# A nanobody against a Frankia HIT domain-containing protein

The target is a HIT domain-containing protein from unclassified Frankia.

Target sequence: MRRYAGSVAFTPLNPATRGHTLVVPNRHHEGIWDVDRSTWQGLMGVVHLVAGKLRQELRPDGINIIQSTGEAATQTMFHLHVHLVPRYAGDAMGPIWPTREVHRASP

Starting nanobody, numbered sequentially along its chain: QVQLVETGGGSVQAGDSLTLSCAASERIISTYNLGWYRQVPGKEREPVAALYIEIDLTNYADSVEGRFTISRDNAKNTMYLRMSSLKPEDTAVYYCAAWSPTKDVNDPDYWGQGTQVTVSS

Predicted structure:
């Protein structure tokens, strides 16, 4: 676990990919509806910094930054957290978007 | 030296509940990150529950989410794993562990010796 100003970062128990990292504000907020702007801005600053560290250390092919609020968005941990998910060609996570038949595409 | 001692293991039927305890010989339950792990023979030890002490946050493996609860009692210097709705696939040796805030869930500083949990169908 790493400490940052107002936040901590750590590895989840079931990482989606190598280097999957959670960034969590020290104060409790359930999700995006409950966090003030100033705390959110600080959290995103830490997320940006950690993403840079992950790029340097792991050299992934890409990264997903994911925040999910509510059970419909698959939230199971009701403490505001941001996933940094390093992506690699052919990784087990696969696409994050559904196919066209679930999703109205706009070419 | 820090010693962690698990108790509360045993044999139960599917659907039963069981609570494991882990007593520490030194005052680490209030200052270290805490975890429960399990090992099925022939497989690697895997984390099932973690408590991140600095932010008082619990995190669970997908296979036990909603059924298991990690908790602590600082006064008794003890951590717990409450296991409900037990399944035969929960059969394993369960270990408690603790790690300093600067370490990872995959690199604990201290381990218990383990306690067997057996769930019959």
């Amino acid at each position: 676990m790493r400490r940052y100003a107002g936040s901590v970062a750590f590895t989840p128990l079931n990482p989606a990919t190598r280097g999957h990292t959670l960034v969590v504000p020290n104060r409790h907020h359930e999700g995006i509806w409950d966090v003030d702007r100033s705390t959110w801005q600080g959290l995103m600053g830490v997320v940006h910094l950690v993403a840079g560290k992950l790029r340097q250390e792991l050299r992934p092919d890409g990264i997903n930054i994911i925040q999910s609020t509510g059970e419909a968005a698959t939230q199971t941990m009701f403490h505001l957290h941001v996933h940094l998910v390093p992506r690699y060609a052919g990784d087990a996570m696969g696409p994050i978007w559904p196919t066209r038949e679930v999703h109205r595409a706009s070419p | 030296q820090v010693q962690l001692v698990e108790t509360g293991g045993g044999s139960v039927q599917a659907g039963d509940s069981l609570t494991l305890s882990c007593a520490a010989s030194e005052r680490i339950i209030s200052t270290y990150n805490l975890g429960w792990y399990r090992q099925v023979p022939g497989k690697e030890r895997e984390p099932v529950a973690a408590l991140y002490i600095e932010i008082d946050l619990t995190n669970y493996a997908d296979s036990v989410e909603g059924r298991f609860t990690i908790s602590r009692d600082n006064a008794k210097n003890t951590m717990y794993l409450r296991m409900s709705s037990l399944k035969p696939e929960d059969t394993a040796v369960y270990y408690c562990a603790a790690w300093s805030p600067t370490k990872d869930v995959n690199d604990p500083d201290y381990w218990g010796q383990g306690t067997q949990v057996t769930v019959s169908s």

The structures and binding effects described here are computed predictions, not measurements.

## CDR2, facing the target's Arg3 and His79

We begin with leucine in place of Glu54 and threonine in place of Leu57, both in the binder's CDR2. The modelled interface deteriorates sharply. Glu54 lies against the target's Met1 and forms a salt bridge with its Arg3, while Leu57 rests on the target's Met77 and His79. The variant gives up both a charge pair and some hydrophobic surface, but it has no reliable pose to tell us which matters more. The starting sequence remains our working design, the one each variant is built on and compared with.

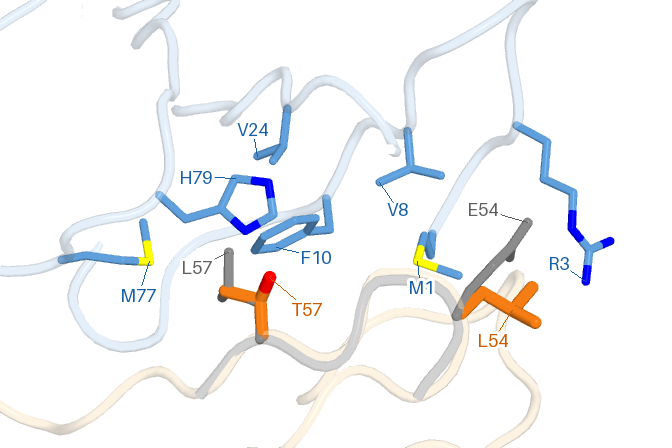
Leucine 54 and threonine 57 overlaid on the earlier pose near the target's Arg3, Met77 and His79, with old side chains gray, new ones orange and target residues blue. Only one of the repeated predictions is pictured each time, with dashes for its possible hydrogen bonds; only those that persist from model to model count as bonds in the text.

At the same positions, take proline in place of Glu54 and phenylalanine in place of Leu57. By the model, this variant is about as likely to bind, and it is not kept. Pro54 loses the salt bridge and only grazes the target's Arg3. Phe57 keeps the target's Met77 and His79 and spreads onto its Phe10, Leu22, Val24 and His81, a largely hydrophobic and aromatic patch. A gain there may offset a loss at 54.

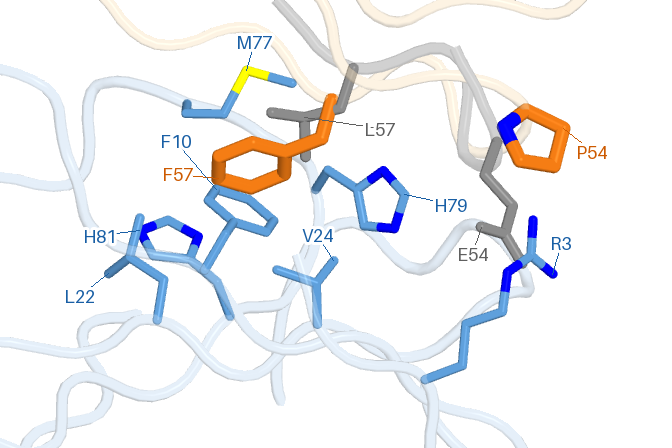
Phenylalanine 57 and proline 54 with the target's Arg3, Phe10, Leu22, Val24, Met77, His79 and His81.

## CDR3, along the target's N-terminal stretch

In CDR3, leucine in place of Pro101 leaves the modelled interface essentially unchanged. The proline only brushes the target's Met1 and Arg3, and the longer leucine settles against both. That added contact brings no evident benefit, so the working design stays as it is.

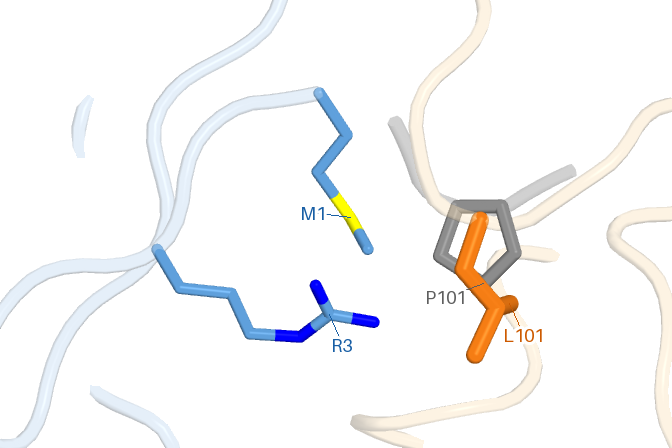
Leucine in place of Pro101, beside the target's Met1 and Arg3.

Now combine leucine in place of Pro101 with arginine in place of Asn106, also in CDR3. The modelled interface improves, and both replacements enter the working design. Asn106 has no lasting contact with the target. Arg106 reaches the target's Thr11 and hydrogen-bonds to the backbone of its Pro12 and Leu13, although the binder's Asp104 loses its bond to Thr11. Leu101 makes only glancing contact here and is neutral on its own, so the gain probably comes from arginine, whose long side chain can carry hydrogen-bond donors to backbone carbonyls.

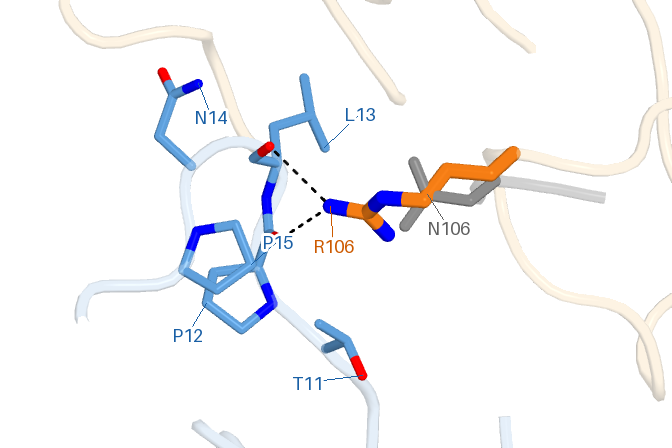
Arginine in place of Asn106, beside the target's loop from Thr11 to Pro15.

## Around the target's Phe10 and Leu13

Back in CDR2, we have phenylalanine in place of Tyr52 and lysine in place of Leu57. The model makes this variant much less likely to bind. In the working design, Tyr52 sits against the target's Phe10, and Leu57 covers its Val24, Met77 and His79. No dependable pose emerges for the variant. A charge on that hydrophobic patch could be costly, but so could the missing tyrosine hydroxyl.

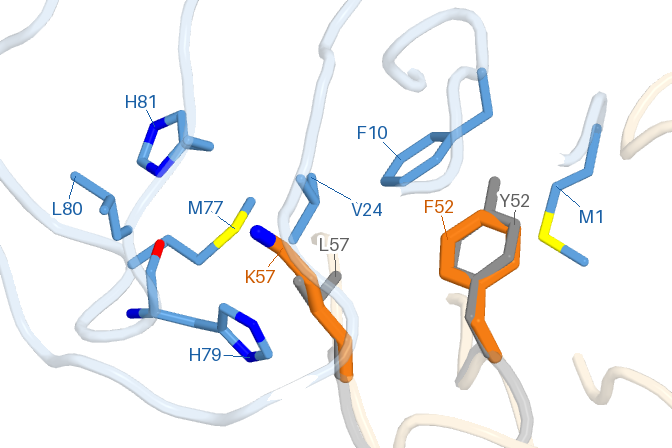
Lysine 57 and phenylalanine 52 overlaid on the earlier pose near the target's Phe10, Val24, Met77 and His79.

With histidine in place of Asn59 in CDR2, the binder is more likely to bind, by the model, and this becomes the working design. Asn59 touches the target's Leu13 and hydrogen-bonds to its backbone. His59 does the same and also meets the target's Pro12 and Met77, while the binder's Leu57 picks up the target's Phe10. The ring seems to suit this spot because it offers a polar nitrogen and a flat packing surface together.

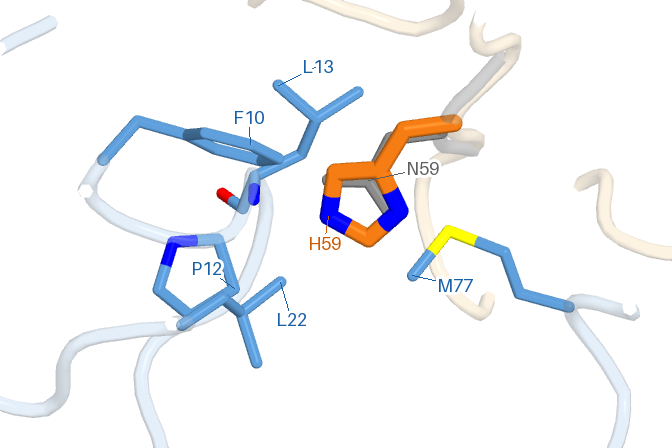
Histidine in place of Asn59, with the target's Phe10, Pro12, Leu13 and Met77.

Next come tryptophan in place of Tyr52 in CDR2 and isoleucine in place of Lys103 in CDR3. The modelled interface deteriorates severely, and the variant cannot be placed with confidence. Tryptophan may be too bulky for tyrosine's seat on the target's Phe10. Lys103 shares a backbone-to-backbone hydrogen bond with the target's Met1, which isoleucine could also make in principle, though its branched side chain might reshape the loop.

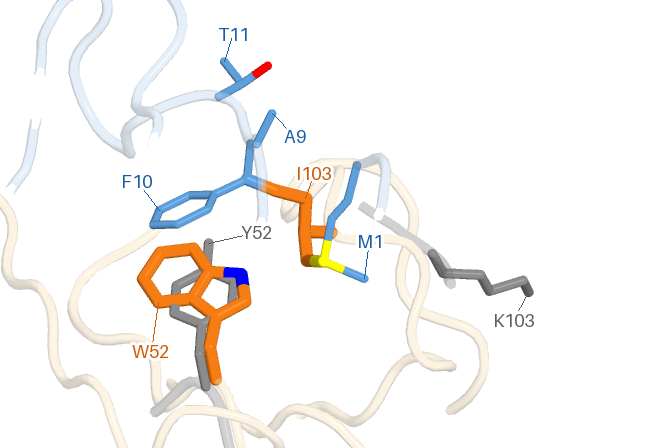
Tryptophan 52 and isoleucine 103 near the target's Met1, Phe10 and Thr11.

Histidine in place of Tyr52, together with isoleucine in place of Thr102 in CDR3, also makes binding far less likely by the model. Histidine offers the target's Phe10 a smaller, more polar ring, while Thr102 has only faint contact with the target's Met1 and Arg3 to lose. That casts suspicion on position 52, but with paired replacements and no trustworthy pose, the cause stays open.

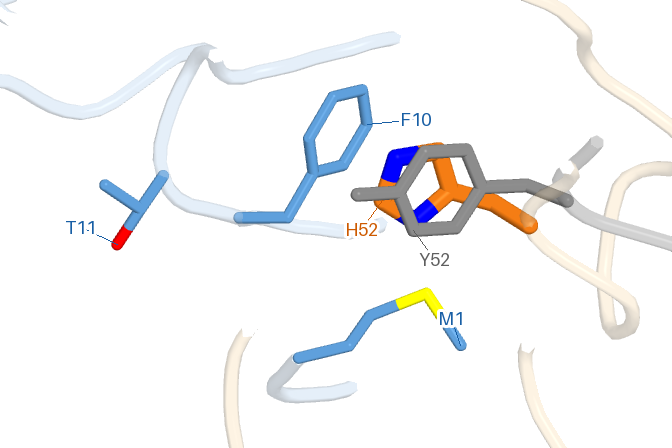
Histidine in place of Tyr52, near the target's Met1, Phe10 and Thr11.

## The target's Val24 patch and the rim at Met1

The next variant has valine in place of Ile55 in CDR2 and tyrosine in place of Thr102 in CDR3. It is less likely to bind, by the model. Valine touches the same target residues as isoleucine, Val8, Val24 and Asn26, and Tyr102 just skims the target's Met1. The binder's Leu57 loses the target's Phe10, though small contacts appear elsewhere. Looser packing is possible, but the contacts give no clear explanation.

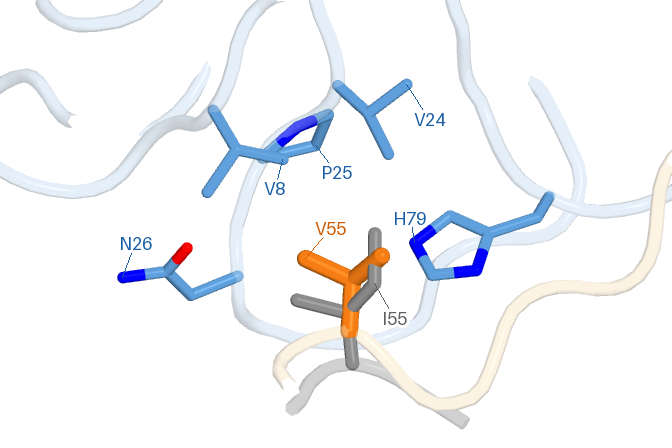
Valine in place of Ile55, with the target's Val8, Val24 and Asn26.

When we put proline in place of Asn33 in CDR1, the modelled interface deteriorates. Asparagine's slight contact with the target's Met1 disappears. Farther away, the binder's Asp62 stops packing against the target's Asn14, and the binder's Arg106 loses its bond to the backbone of the target's Pro12. Proline is rigid and lacks a backbone NH, so it may disturb how the binder presents its other residues.

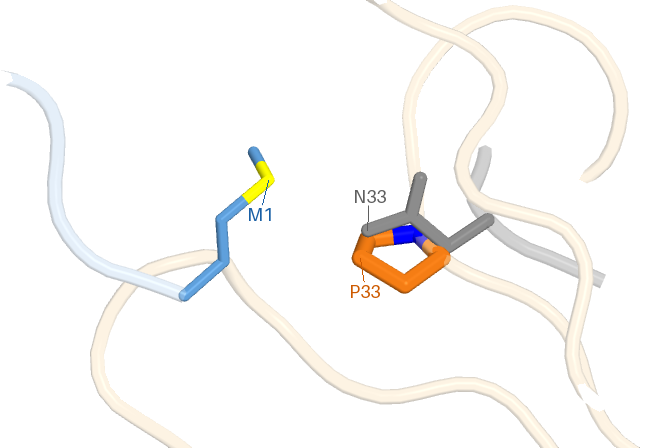
Proline in place of Asn33, near the target's Met1.

Aspartate in place of Leu57, alone, makes the modelled interface deteriorate steeply. Leucine lies across the target's Phe10, Met77 and His79. Aspartate holds only His79, albeit with a new hydrogen bond, and the binder's neighbouring His59 lets go of the target's Pro12 and Leu13. A short, charged side chain appears to be a poor trade for hydrophobic cover here.

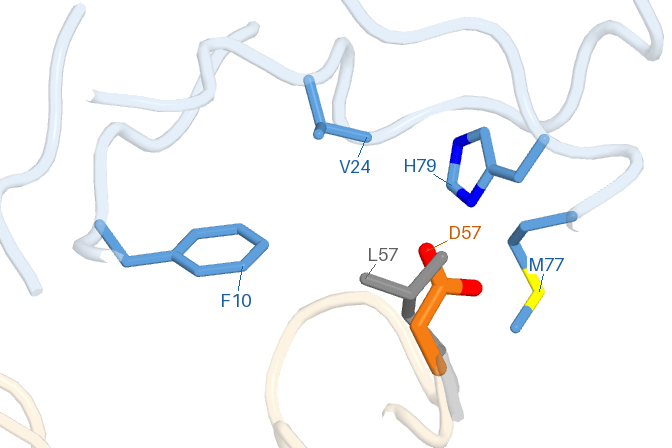
Aspartate in place of Leu57, with the target's Phe10, Val24, Met77 and His79.

Within CDR3, consider tyrosine in place of Lys103 and alanine in place of Val105. By the model, binding becomes much less likely. Lys103 supplies the backbone bond to the target's Met1, and Val105 leans on the target's Leu13, which alanine may be too short to reach. The variant finds no convincing pose, and either replacement could be responsible.

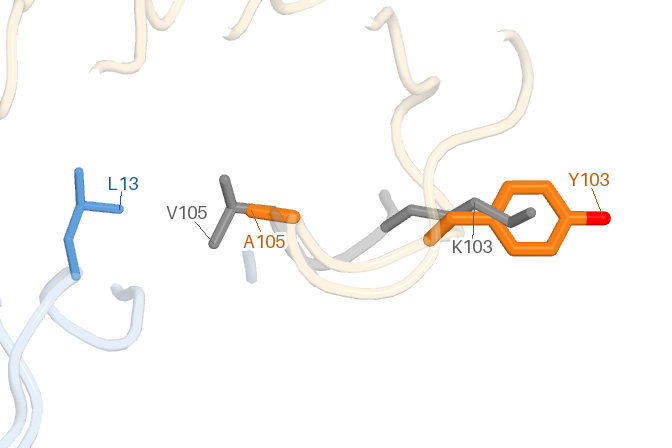
Tyrosine 103 and alanine 105 overlaid on the earlier pose, with the target's Leu13.

## The contact loops and their flanks

Here we have arginine in place of Thr58 in CDR2 and phenylalanine in place of Trp99 in CDR3. The modelled interface improves, and the pair is carried into the working design. The contacts do not explain why. Position 58 only grazes the target's Met77 before and after, position 99 makes no consistent contact, and the binder's Ile55 even loses the target's Val8. An indirect effect on loop shape is conceivable, but neither replacement can claim it alone.

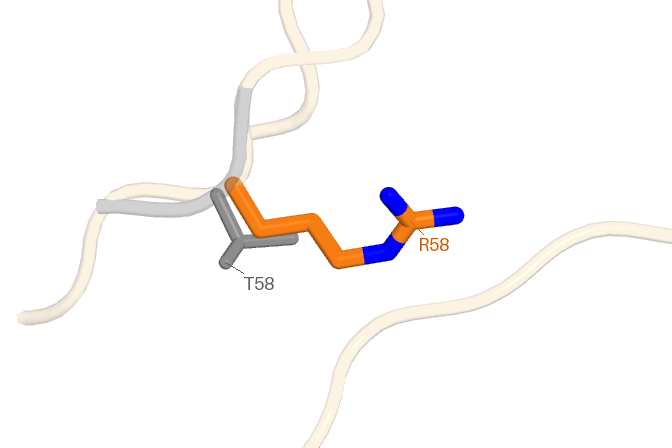
Arginine in place of Thr58, with no target residue close enough to be drawn.

A large deterioration of the modelled interface follows from tryptophan in place of Asn33 in CDR1 and glutamate in place of Lys103 in CDR3. Both original residues sit by the target's Met1, Asn33 scarcely touching it and Lys103 bonded through its backbone. The variant adds bulk at one and reverses the charge at the other, and its pose is too uncertain to separate those effects.

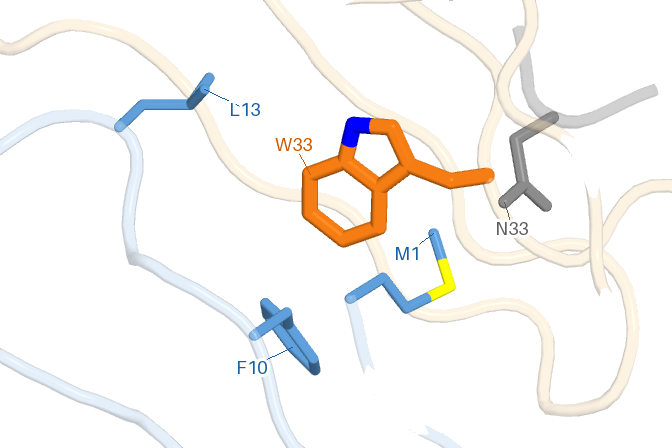
Tryptophan in place of Asn33, near the target's Met1, Phe10 and Leu13.

In CDR2, aspartate in place of Glu54 and tyrosine in place of Ile55 leave the binder far less likely to bind, by the model. Glu54 pairs with the target's Arg3, and Ile55 fits against its Val24 and Asn26. Aspartate keeps the charge with less reach, while tyrosine may crowd isoleucine's site. Without a credible pose, both ideas remain guesses.

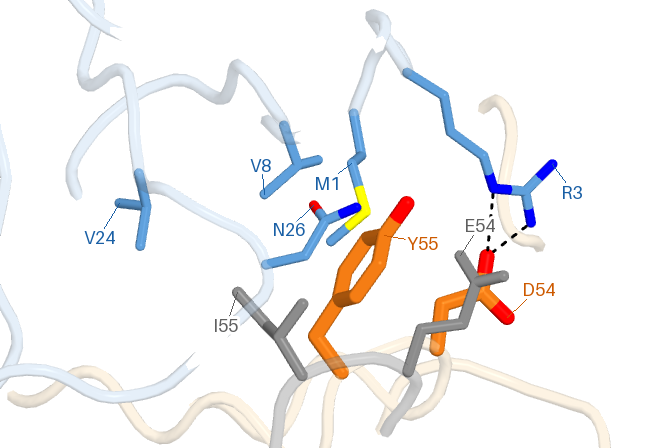
Tyrosine 55 and aspartate 54 near the target's Arg3, Val8, Val24 and Asn26.

Now take leucine in place of Tyr52 by itself. The modelled interface deteriorates. Leucine still touches the target's Met1 and Phe10, as tyrosine does. However, the binder's His59 turns to the target's Phe10, giving up Pro12, Met77 and the bond to the Leu13 backbone. Tyrosine may therefore help keep its neighbours in position.

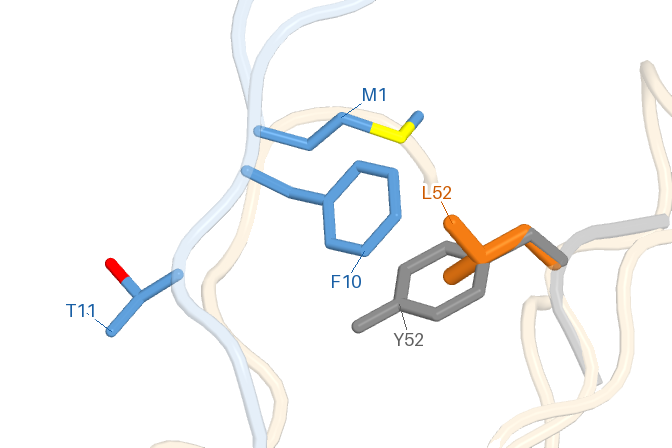
Leucine in place of Tyr52, with the target's Met1, Phe10 and Thr11.

With tryptophan in place of Leu57 and aspartate in place of His59, the modelled interface holds about level, and the variant is not adopted. Trp57 keeps leucine's partners and adds the target's Leu22 and His81, much as phenylalanine does. Asp59 retains the contact and backbone bond with the target's Leu13 but loses its Pro12 and Met77. Wider packing at 57 may balance narrower packing at 59.

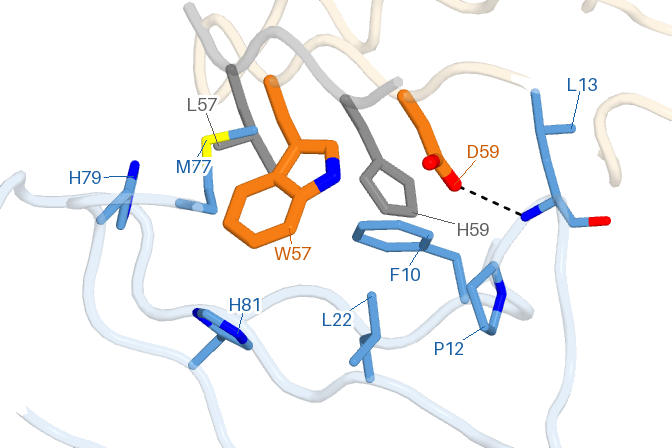
Tryptophan 57 and aspartate 59 with the target's Phe10, Pro12, Leu13, Leu22, Met77, His79 and His81.

## What this target wants

The best design overall is the working design carrying Arg58, His59, Phe99, Leu101 and Arg106. By the model, it is far more likely to bind than the starting nanobody, and its interface is confidently predicted.

Final sequence: QVQLVETGGGSVQAGDSLTLSCAASERIISTYNLGWYRQVPGKEREPVAALYIEIDLRHYADSVEGRFTISRDNAKNTMYLRMSSLKPEDTAVYYCAAFSLTKDVRDPDYWGQGTQVTVSS

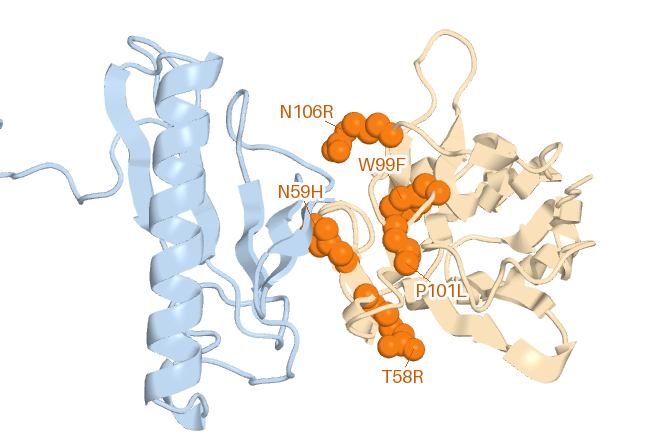
The final complex, with the target pale blue, the binder pale orange and side chains that differ from the start as orange spheres.

The predictions favor hydrophobic cover from CDR2 over the target's Phe10, Val24, Met77 and His79. Leucine serves at binder position 57, and large aromatics appear tolerated in the pairings tried. They also favor keeping Tyr52 against the target's Phe10 and, less certainly, Ile55 against its Val24 and Asn26.

Along the target's Pro12 and Leu13, they favor side chains that both pack and hydrogen-bond to backbone: histidine at binder position 59 and arginine at 106. The binder's framework residues Pro47, Asp62 and Glu65 add contacts with the target's Leu13, Asn14 and Thr76, respectively.

At the rim, the binder's Glu54 pairs with the target's Arg3, though one variant does without that salt bridge at no net predicted cost. The binder's Lys103 holds the backbone of the target's Met1 and seems safest left alone, although it is only ever replaced alongside another residue. Arg58 and Phe99 are favored as a pair, for reasons the contacts do not reveal.

The predictions argue against aspartate at binder position 57, and probably other polar or charged side chains there, against proline at 33, and against giving up Tyr52 or otherwise pulling His59 off the target's Leu13.